The target is an actinomycete protein annotated as an acyl-CoA dehydrogenase, possibly a single domain of it. Its site spans a tryptophan-bearing loop, neighbouring strands, an acidic helix and loops containing proline.

Target sequence: MDPQLETALVPVLRDLRRTGAPLPARLEDSDWDQSTDSATAMLWSAGGSGVGIRVFRDASLVDQVVDVTDQVQEWAVEELAVSGRTDWPPCPKHPGTHPLRAERHDGAAWWACPRDGTPVAEVGTVG

Starting minibinder, 64 residues: NELRKFDVQLRFYFRRVAKKLRRFIYKNGGNTDFDFEDPELREILEEGYDNYEKFSKEFEEITQ

Predicted complex (target, then binder):
């Protein structure tokens, strides 16, 4: 797998592991986007379904982390929906209403409340 | 191959739009009385239309 994508994934995978959320069963190198501007892979569930993930090579590491965190979050929420859970990571100010959103704040990737924009925790430090 | 890649791309790009729309709805409390002139909503819908144009062109190229 491309090192840029591998590096960008580290924080959100840490958050999944530390919170007991579903982990990808496999991350597989793939050129599914067919673009030299992107580093891409397939993310496979334990059940055998898969989604594509992507970062842009020309983006900063922070923006790559934000983008791929958003993509992995969508996958994780869908995996959790089978068990009736849909808000990961939960917003501590509004539990049960909406998940946090990955955003750029002050040069770093943060989980933030989508309602008021308040940064809650840096991506990779939830738990 | 090309058809499998087309499937992954299609799902990726439309999932992005669906997620943005879901967040927009969620931010507005699940209310169905949306203002379709809302600039944020229009931007999301424009992304969906742009994806439609992209995949319509790619589909045409595949079938020729």
């Amino acid at each position: 797998m491309d090192p840029q994508l591998e590096t960008a994934l580290v924080p959100v995978l840490r958050d999944l592991r530390r919170t007991g959320a579903p982990l990808p069963a496999r991350l597989e190198d793939s050129d599914w986007d067919q673009s030299t501007d992107s580093a891409t892979a397939m993310l496979w569930s334990a059940g055998g379904s898969g989604v594509g993930i992507r970062v842009f090579r020309d983006a900063s590491l922070v923006d790559q982390v934000v983008d791929v965190t958003d993509q992995v979050q969508e996958w994780a929420v869908e995996e959790l929906a089978v068990s009736g859970r849909t808000d990961w990571p939960p917003c501590p100010k509004h539990p049960g209403t909406h998940p946090l959103r990955a955003e750029r704040h002050d040069g770093a990737a943060w989980w933030a409340c989508p309602r008021d924009g308040t940064p809650v925790a840096e991506v990779g430090t939830v738990g | 191959n090309e058809l499998r890649k087309f499937d992954v791309q299609l799902r990726f790009y439309f999932r992005r739009v669906a997620k943005k729309l879901r967040r927009f709805i969620y931010k507005n409390g699940g209310n169905t009385d949306f203002d379709f002139e809302d600039p944020e909503l229009r931007e999301i819908l424009e992304e969906g239309y742009d994806n439609y144009e992209k995949f319509s062109k790619e589909f045409e190229e595949i079938t020729q």

The binder meets this site with its first helix, where substitutions lie unless noted. Each trial modifies the incumbent, the best design so far. All structures and binding outcomes here are computed, and none has been measured.

## Trial 1

Which binds more strongly, p.Val8Met or the incumbent?

Result: The incumbent is predicted to bind more strongly and stays. Binder Val8 rests against target Trp32 and Met42, whereas the methionine variant cannot be placed reliably. The longer side chain may not fit there.

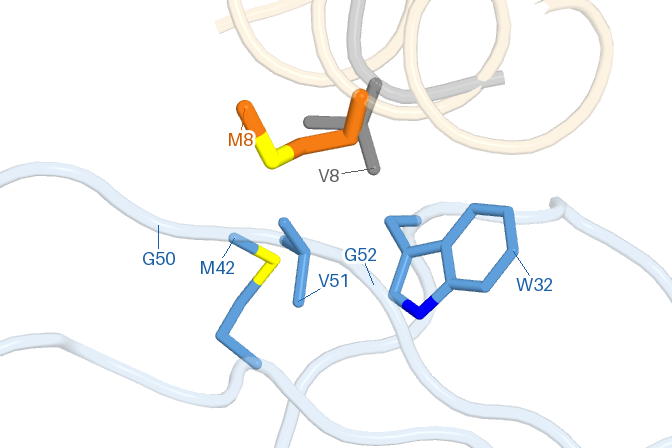
p.Val8Met, with the old side chain gray, the new one orange and target residues, including Trp32 and Met42, blue. The close-ups each come from a single predicted structure, whose polar contacts are dashed; only those that persist from model to model count as bonds in the text.

## Trial 2

May I ask whether p.Arg23Asn loosens the binder's hold?

Result: No, the predicted hold becomes firmer, and the substitution is kept. Binder Arg23 bonds with target Asp70 and Gln73 but crowds the similarly positive target Arg101. Asparagine gives up those bonds and still touches Arg101, so relief from repulsion may explain the gain. Binder Tyr26 also gains contact with target Pro99 and Pro114.

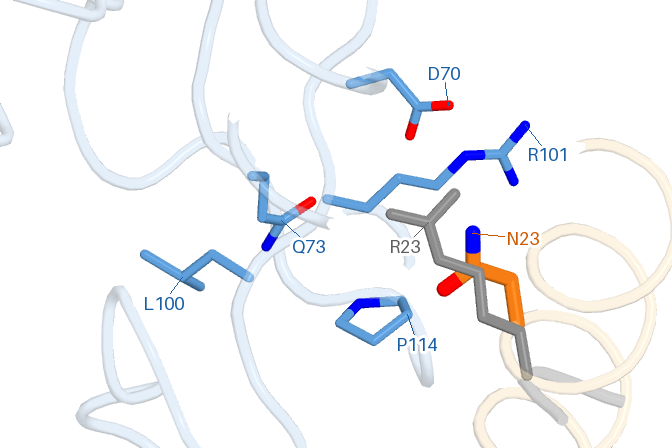
p.Arg23Asn with target Asp70, Gln73 and Arg101.

## Trial 3

Can I order p.Lys5Asp without worrying about losing binding?

Result: Yes, binding is expected to hold steady, and the incumbent stays. Binder Lys5's salt bridge to target Asp31 disappears, but aspartate still touches target Trp32 and hydrogen-bonds to target Gln34, which loses its bond to binder Gln9. The salt bridge seems dispensable.

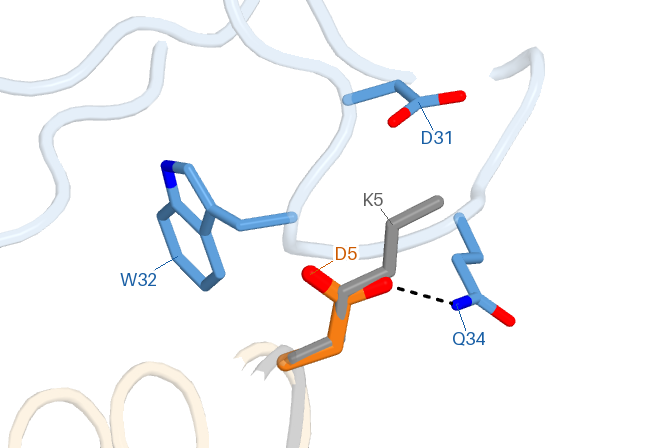
p.Lys5Asp with target Asp31, Trp32 and Gln34.

## Trial 4

If p.Tyr13Asp, p.Arg16Gln and p.Lys19Arg were the only differences from the incumbent, would binding remain the same?

Result: Yes, predicted binding is about the same, and none is kept. Binder position 13 loses its hydrogen bonds to target Asp33 and Arg54, while Gln16 replaces a like-charge encounter with that arginine by a hydrogen bond. Binder Arg19 forms salt bridges with both target Asp70 and Glu74. Gains and losses may cancel.

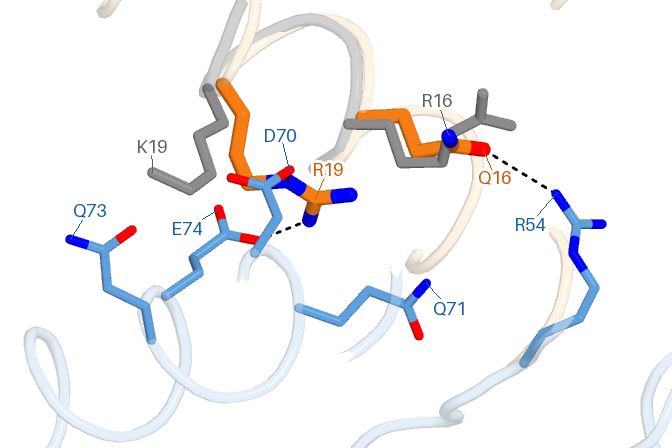
p.Lys19Arg and p.Arg16Gln with target Arg54, Asp70 and Glu74.

## Trial 5

How does p.Phe12Ile rank against the incumbent?

Result: The incumbent binds far more strongly in the prediction and remains. Binder Phe12 lies against target Trp32, Gly52, Arg54 and Gln71, and with isoleucine no dependable bound arrangement emerges. A branched side chain probably cannot cover this patch as the flat ring does.

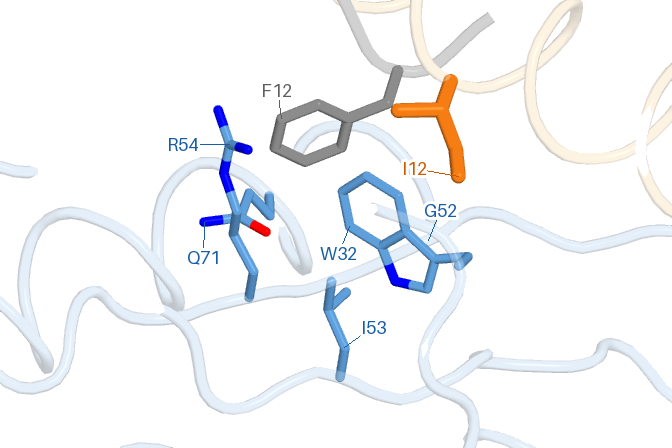
p.Phe12Ile with target Trp32, Gly52, Arg54 and Gln71.

## Trial 6

Does p.Glu46Gln reduce the hold on the target?

Result: No, the modelled hold is essentially unaffected, so the incumbent stays. Position 46 sits in the binder's second helix, where neither side chain makes lasting contact with the target.

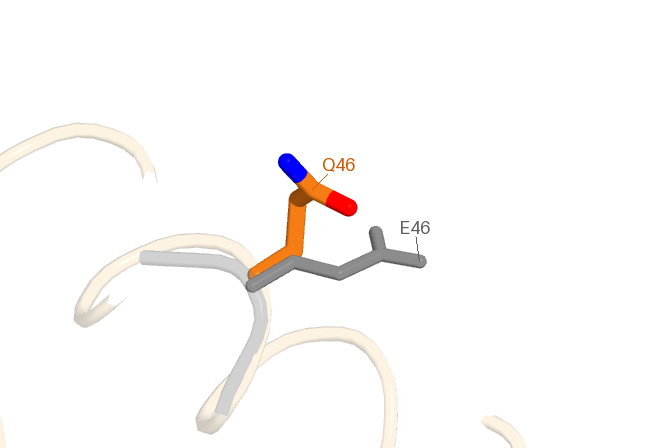
p.Glu46Gln, with no target residue near enough to draw.

## Trial 7

Can I choose p.Arg22Lys without sacrificing binding?

Result: Yes, binding is predicted to improve, and this variant becomes the incumbent. Both positive side chains form a salt bridge with target Glu74, so the contacts do not explain the preference for lysine.

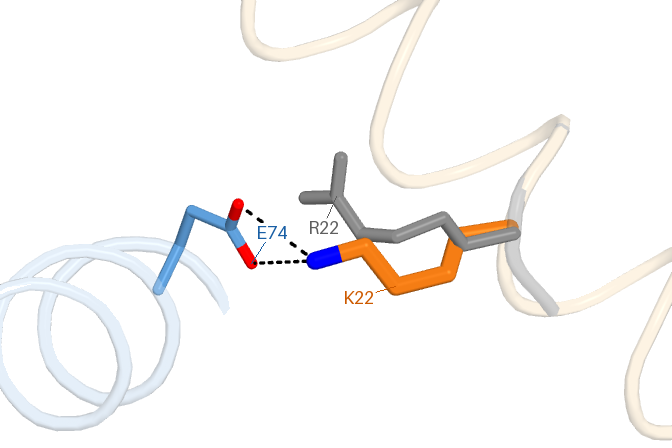
p.Arg22Lys with target Glu74.

## Trial 8

With p.Lys19Arg as the only difference, would binding stay the same?

Result: No, computed binding decreases, and lysine stays. Arginine preserves the salt bridge to target Asp70 and contact with target Glu74, but loses the hydrogen bond to target Gln73. Lysine's compact charged tip may suit this spot better than arginine's broad one.

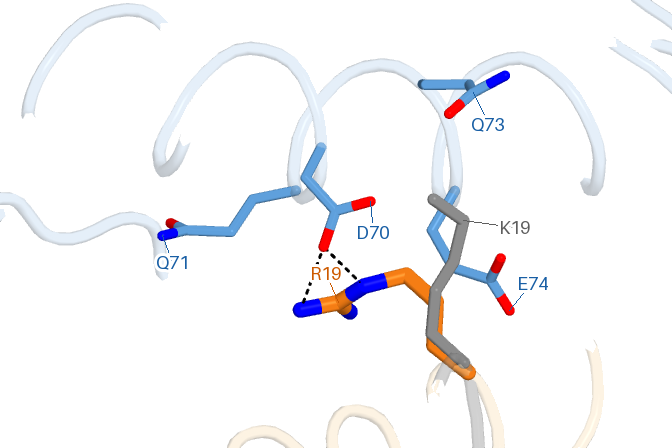
p.Lys19Arg with target Asp70, Gln73 and Glu74.

## Trial 9

Which is the stronger binder, p.Arg16Lys or the incumbent?

Result: Neither; they are predicted to be about equal, and arginine stays. In this incumbent's model, binder Arg16 forms a salt bridge with target Asp70 and touches target Gln71, while lysine only grazes target Arg54. Those arginine contacts vary between models and may contribute little.

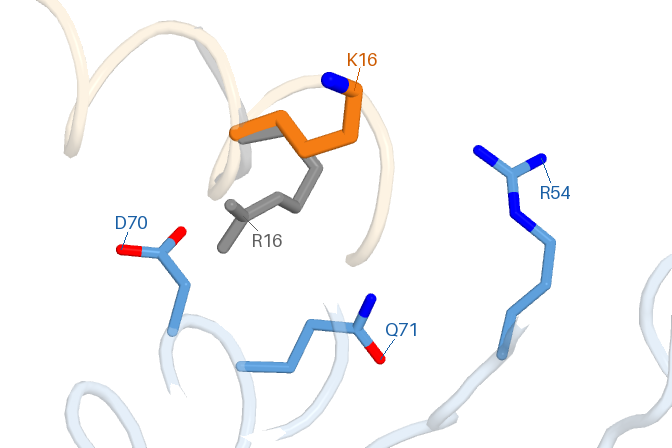
p.Arg16Lys with target Arg54, Asp70 and Gln71.

## Trial 10

Do p.Gln9Arg, p.Phe12Gln and p.Lys27Gly together weaken the hold?

Result: Yes, the predicted hold is greatly reduced, and none is kept. Binder Arg9 retains glutamine's contacts, and position 27 remains at the fringe of the interface. Binder Gln12 touches target Trp32 and Gly52 and hydrogen-bonds to target Gln71, but leaves target Arg54. Losing the ring is the likeliest cause, though this trial does not isolate it.

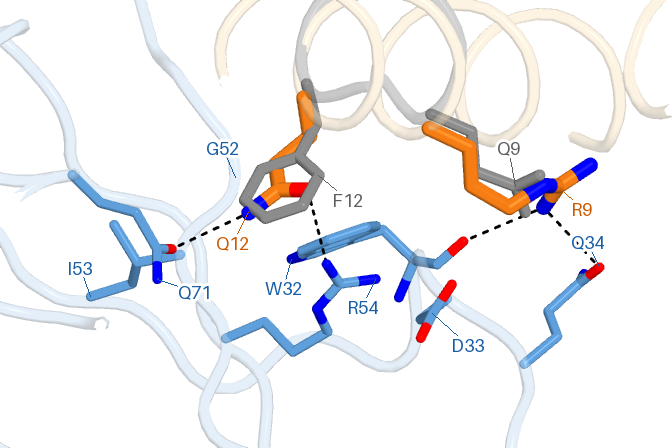
p.Phe12Gln and p.Gln9Arg with target Trp32, Gln34, Arg54 and Gln71.

## Trial 11

Can I order p.Lys5Asn, p.Leu10Met and p.Tyr13Glu together without losing binding?

Result: Yes, binding is expected to improve, and all three carry forward. Binder Glu13 trades tyrosine's hydrogen bonds to target Asp33 and Arg54 for a salt bridge with that arginine. Binder Asn5 still touches target Trp32 and Gln34, and position 10 stays off the interface. Binder Phe12 also gains contact with target Ile53. The new charge pair plausibly helps, but no single substitution can take the credit.

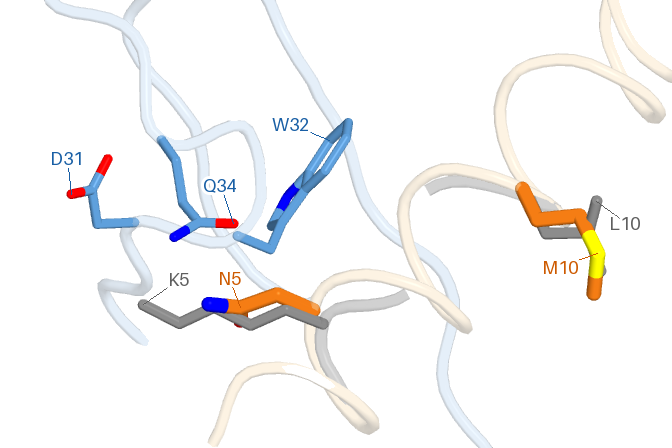
p.Lys5Asn and p.Leu10Met with target Asp31, Trp32 and Gln34.

## Trial 12

If p.Lys19Thr were the sole change, would binding be unchanged?

Result: No, predicted binding falls, and the incumbent stands. Binder Lys19 forms a salt bridge with target Asp70 and hydrogen-bonds to its backbone and to target Gln73. Threonine only brushes target Asp70 and Glu74, apparently lacking the necessary reach and charge.

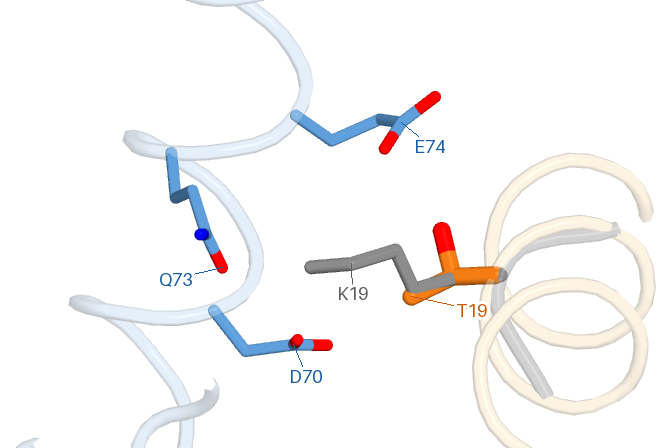
p.Lys19Thr with target Asp70, Gln73 and Glu74.

## Trial 13

Between p.Tyr26Trp and the incumbent, which binds more strongly?

Result: Neither; they look equivalent in the prediction, and tyrosine stays. Both rings lie against target His98, Pro99 and Pro114, suggesting that either aromatic suits this surface. Binder Lys19 loses some contacts without evident cost.

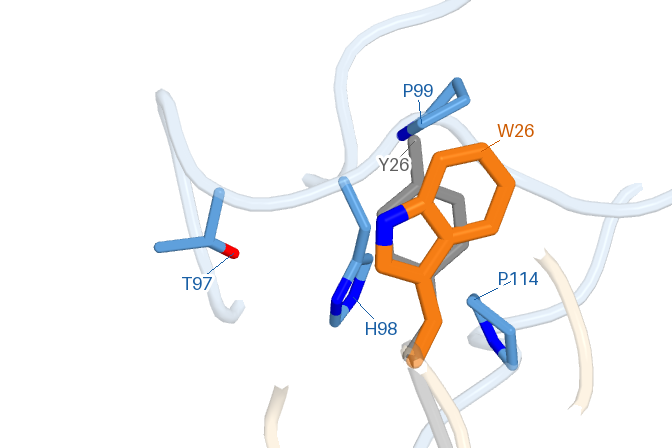
p.Tyr26Trp with target His98, Pro99 and Pro114.

## Trial 14

Might p.Asn23Leu loosen the binder's grip?

Result: No, the computed grip is about the same, and asparagine stays. Leucine touches target Arg101 just as asparagine does. Being uncharged may matter more here than being polar.

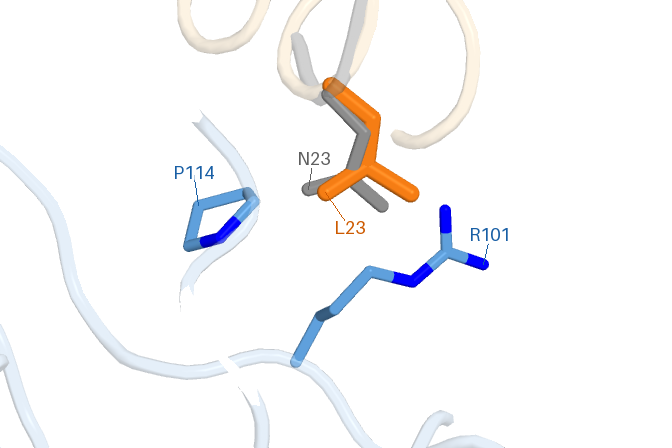
p.Asn23Leu with target Arg101 and Pro114.

## Trial 15

Can I combine p.Gln9Asn, p.Asn23Asp and p.Lys27Asn at no cost to binding?

Result: No, binding is predicted to drop, so the incumbent remains. The shorter binder Asn9 loses the hydrogen bond to target Gln34, and binder Asp23 brings a negative charge near target Asp70. Binder position 27 still only skims target Pro114 and Arg115. The lost bond or the repulsion could be responsible, but their effects are not separated.

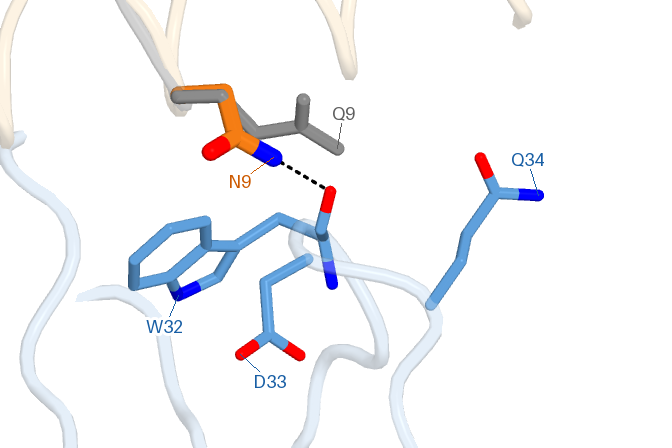
p.Gln9Asn with target Trp32, Asp33 and Gln34.

## Trial 16

Would binding remain the same with p.Lys19Tyr alone?

Result: No, modelled binding decreases sharply, and lysine stays. Tyrosine still hydrogen-bonds to target Gln73 but loses the salt bridge and backbone bond to target Asp70. Binder Lys22 also loses its bridge to target Glu74, although binder Arg15 gains one. A bulky neutral ring seems poorly matched to this acidic patch.

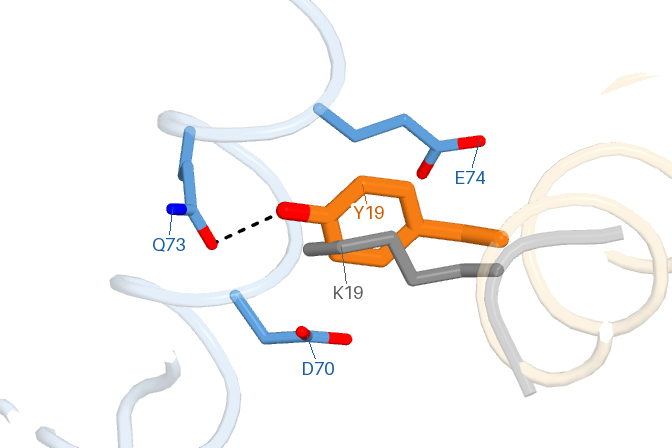
p.Lys19Tyr with target Asp70, Gln73 and Glu74.

## Trial 17

How does the combination of p.Phe12His, p.Lys19His and p.Lys22Tyr rank against the incumbent?

Result: The incumbent is predicted to bind far more strongly and stays. Binder His12 keeps contact with target Trp32 and Arg54 but loses target Gly52, Ile53 and Gln71. Binder His19 hydrogen-bonds to target Asp70 without a salt bridge, and binder Tyr22 has no stable partner on the target. Reduced packing and lost charge pairs probably both contribute.

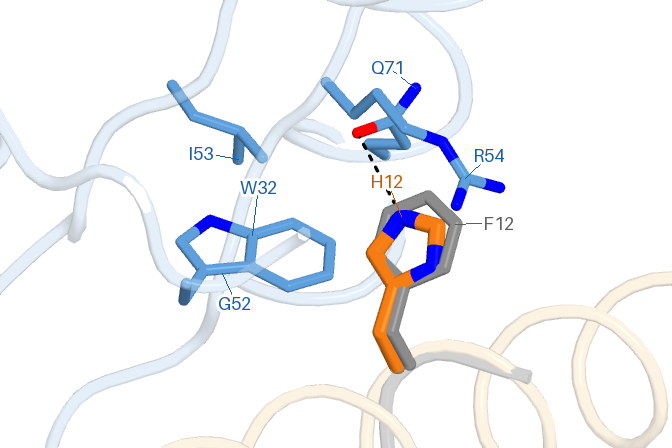
p.Phe12His with target Trp32, Gly52, Ile53, Arg54 and Gln71.

## The overall best design

The best design comes from trial 11 and carries p.Lys5Asn, p.Leu10Met, p.Tyr13Glu, p.Arg22Lys and p.Arg23Asn. It is predicted to bind far better than the start, with a confidently modelled interface.

Final sequence: NELRNFDVQMRFEFRRVAKKLKNFIYKNGGNTDFDFEDPELREILEEGYDNYEKFSKEFEEITQ

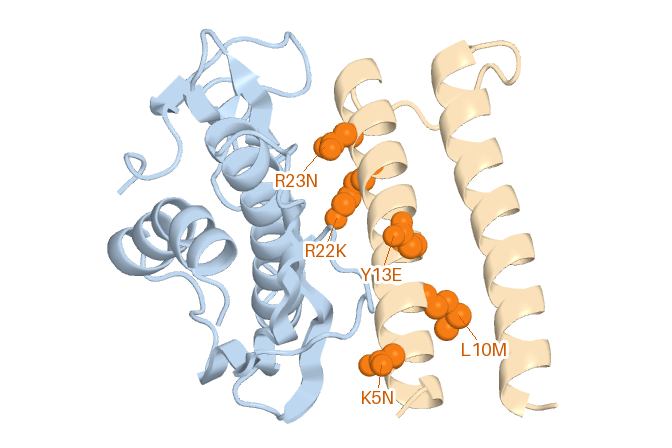
The final complex, with the target pale blue, the binder pale orange and side chains that differ from the start as orange spheres.

## What does this target want from a binder?

The predictions favor a helix anchored by binder Phe12 and Lys19. Phenylalanine spans the target surface from Trp32 to Gln71, while lysine reaches target Asp70 and Gln73, where even arginine does less well as a single substitution. Binder position 8 favors compact valine over methionine.

Around these anchors, the favored charges complement the site: binder Lys22 pairs with target Glu74, binder Arg15 with target Glu78, and binder Glu13 with target Arg54, though the last two pairs are not tested in isolation. Binder position 23 does best uncharged, and position 26 accepts tyrosine or tryptophan. Binder positions 5, 16 and 46 tolerate the substitutions tried.

The predictions argue against replacing binder Phe12 or Lys19 and against arginine at position 23. Aspartate there is also suspect, since that position lies between the target's oppositely charged Asp70 and Arg101.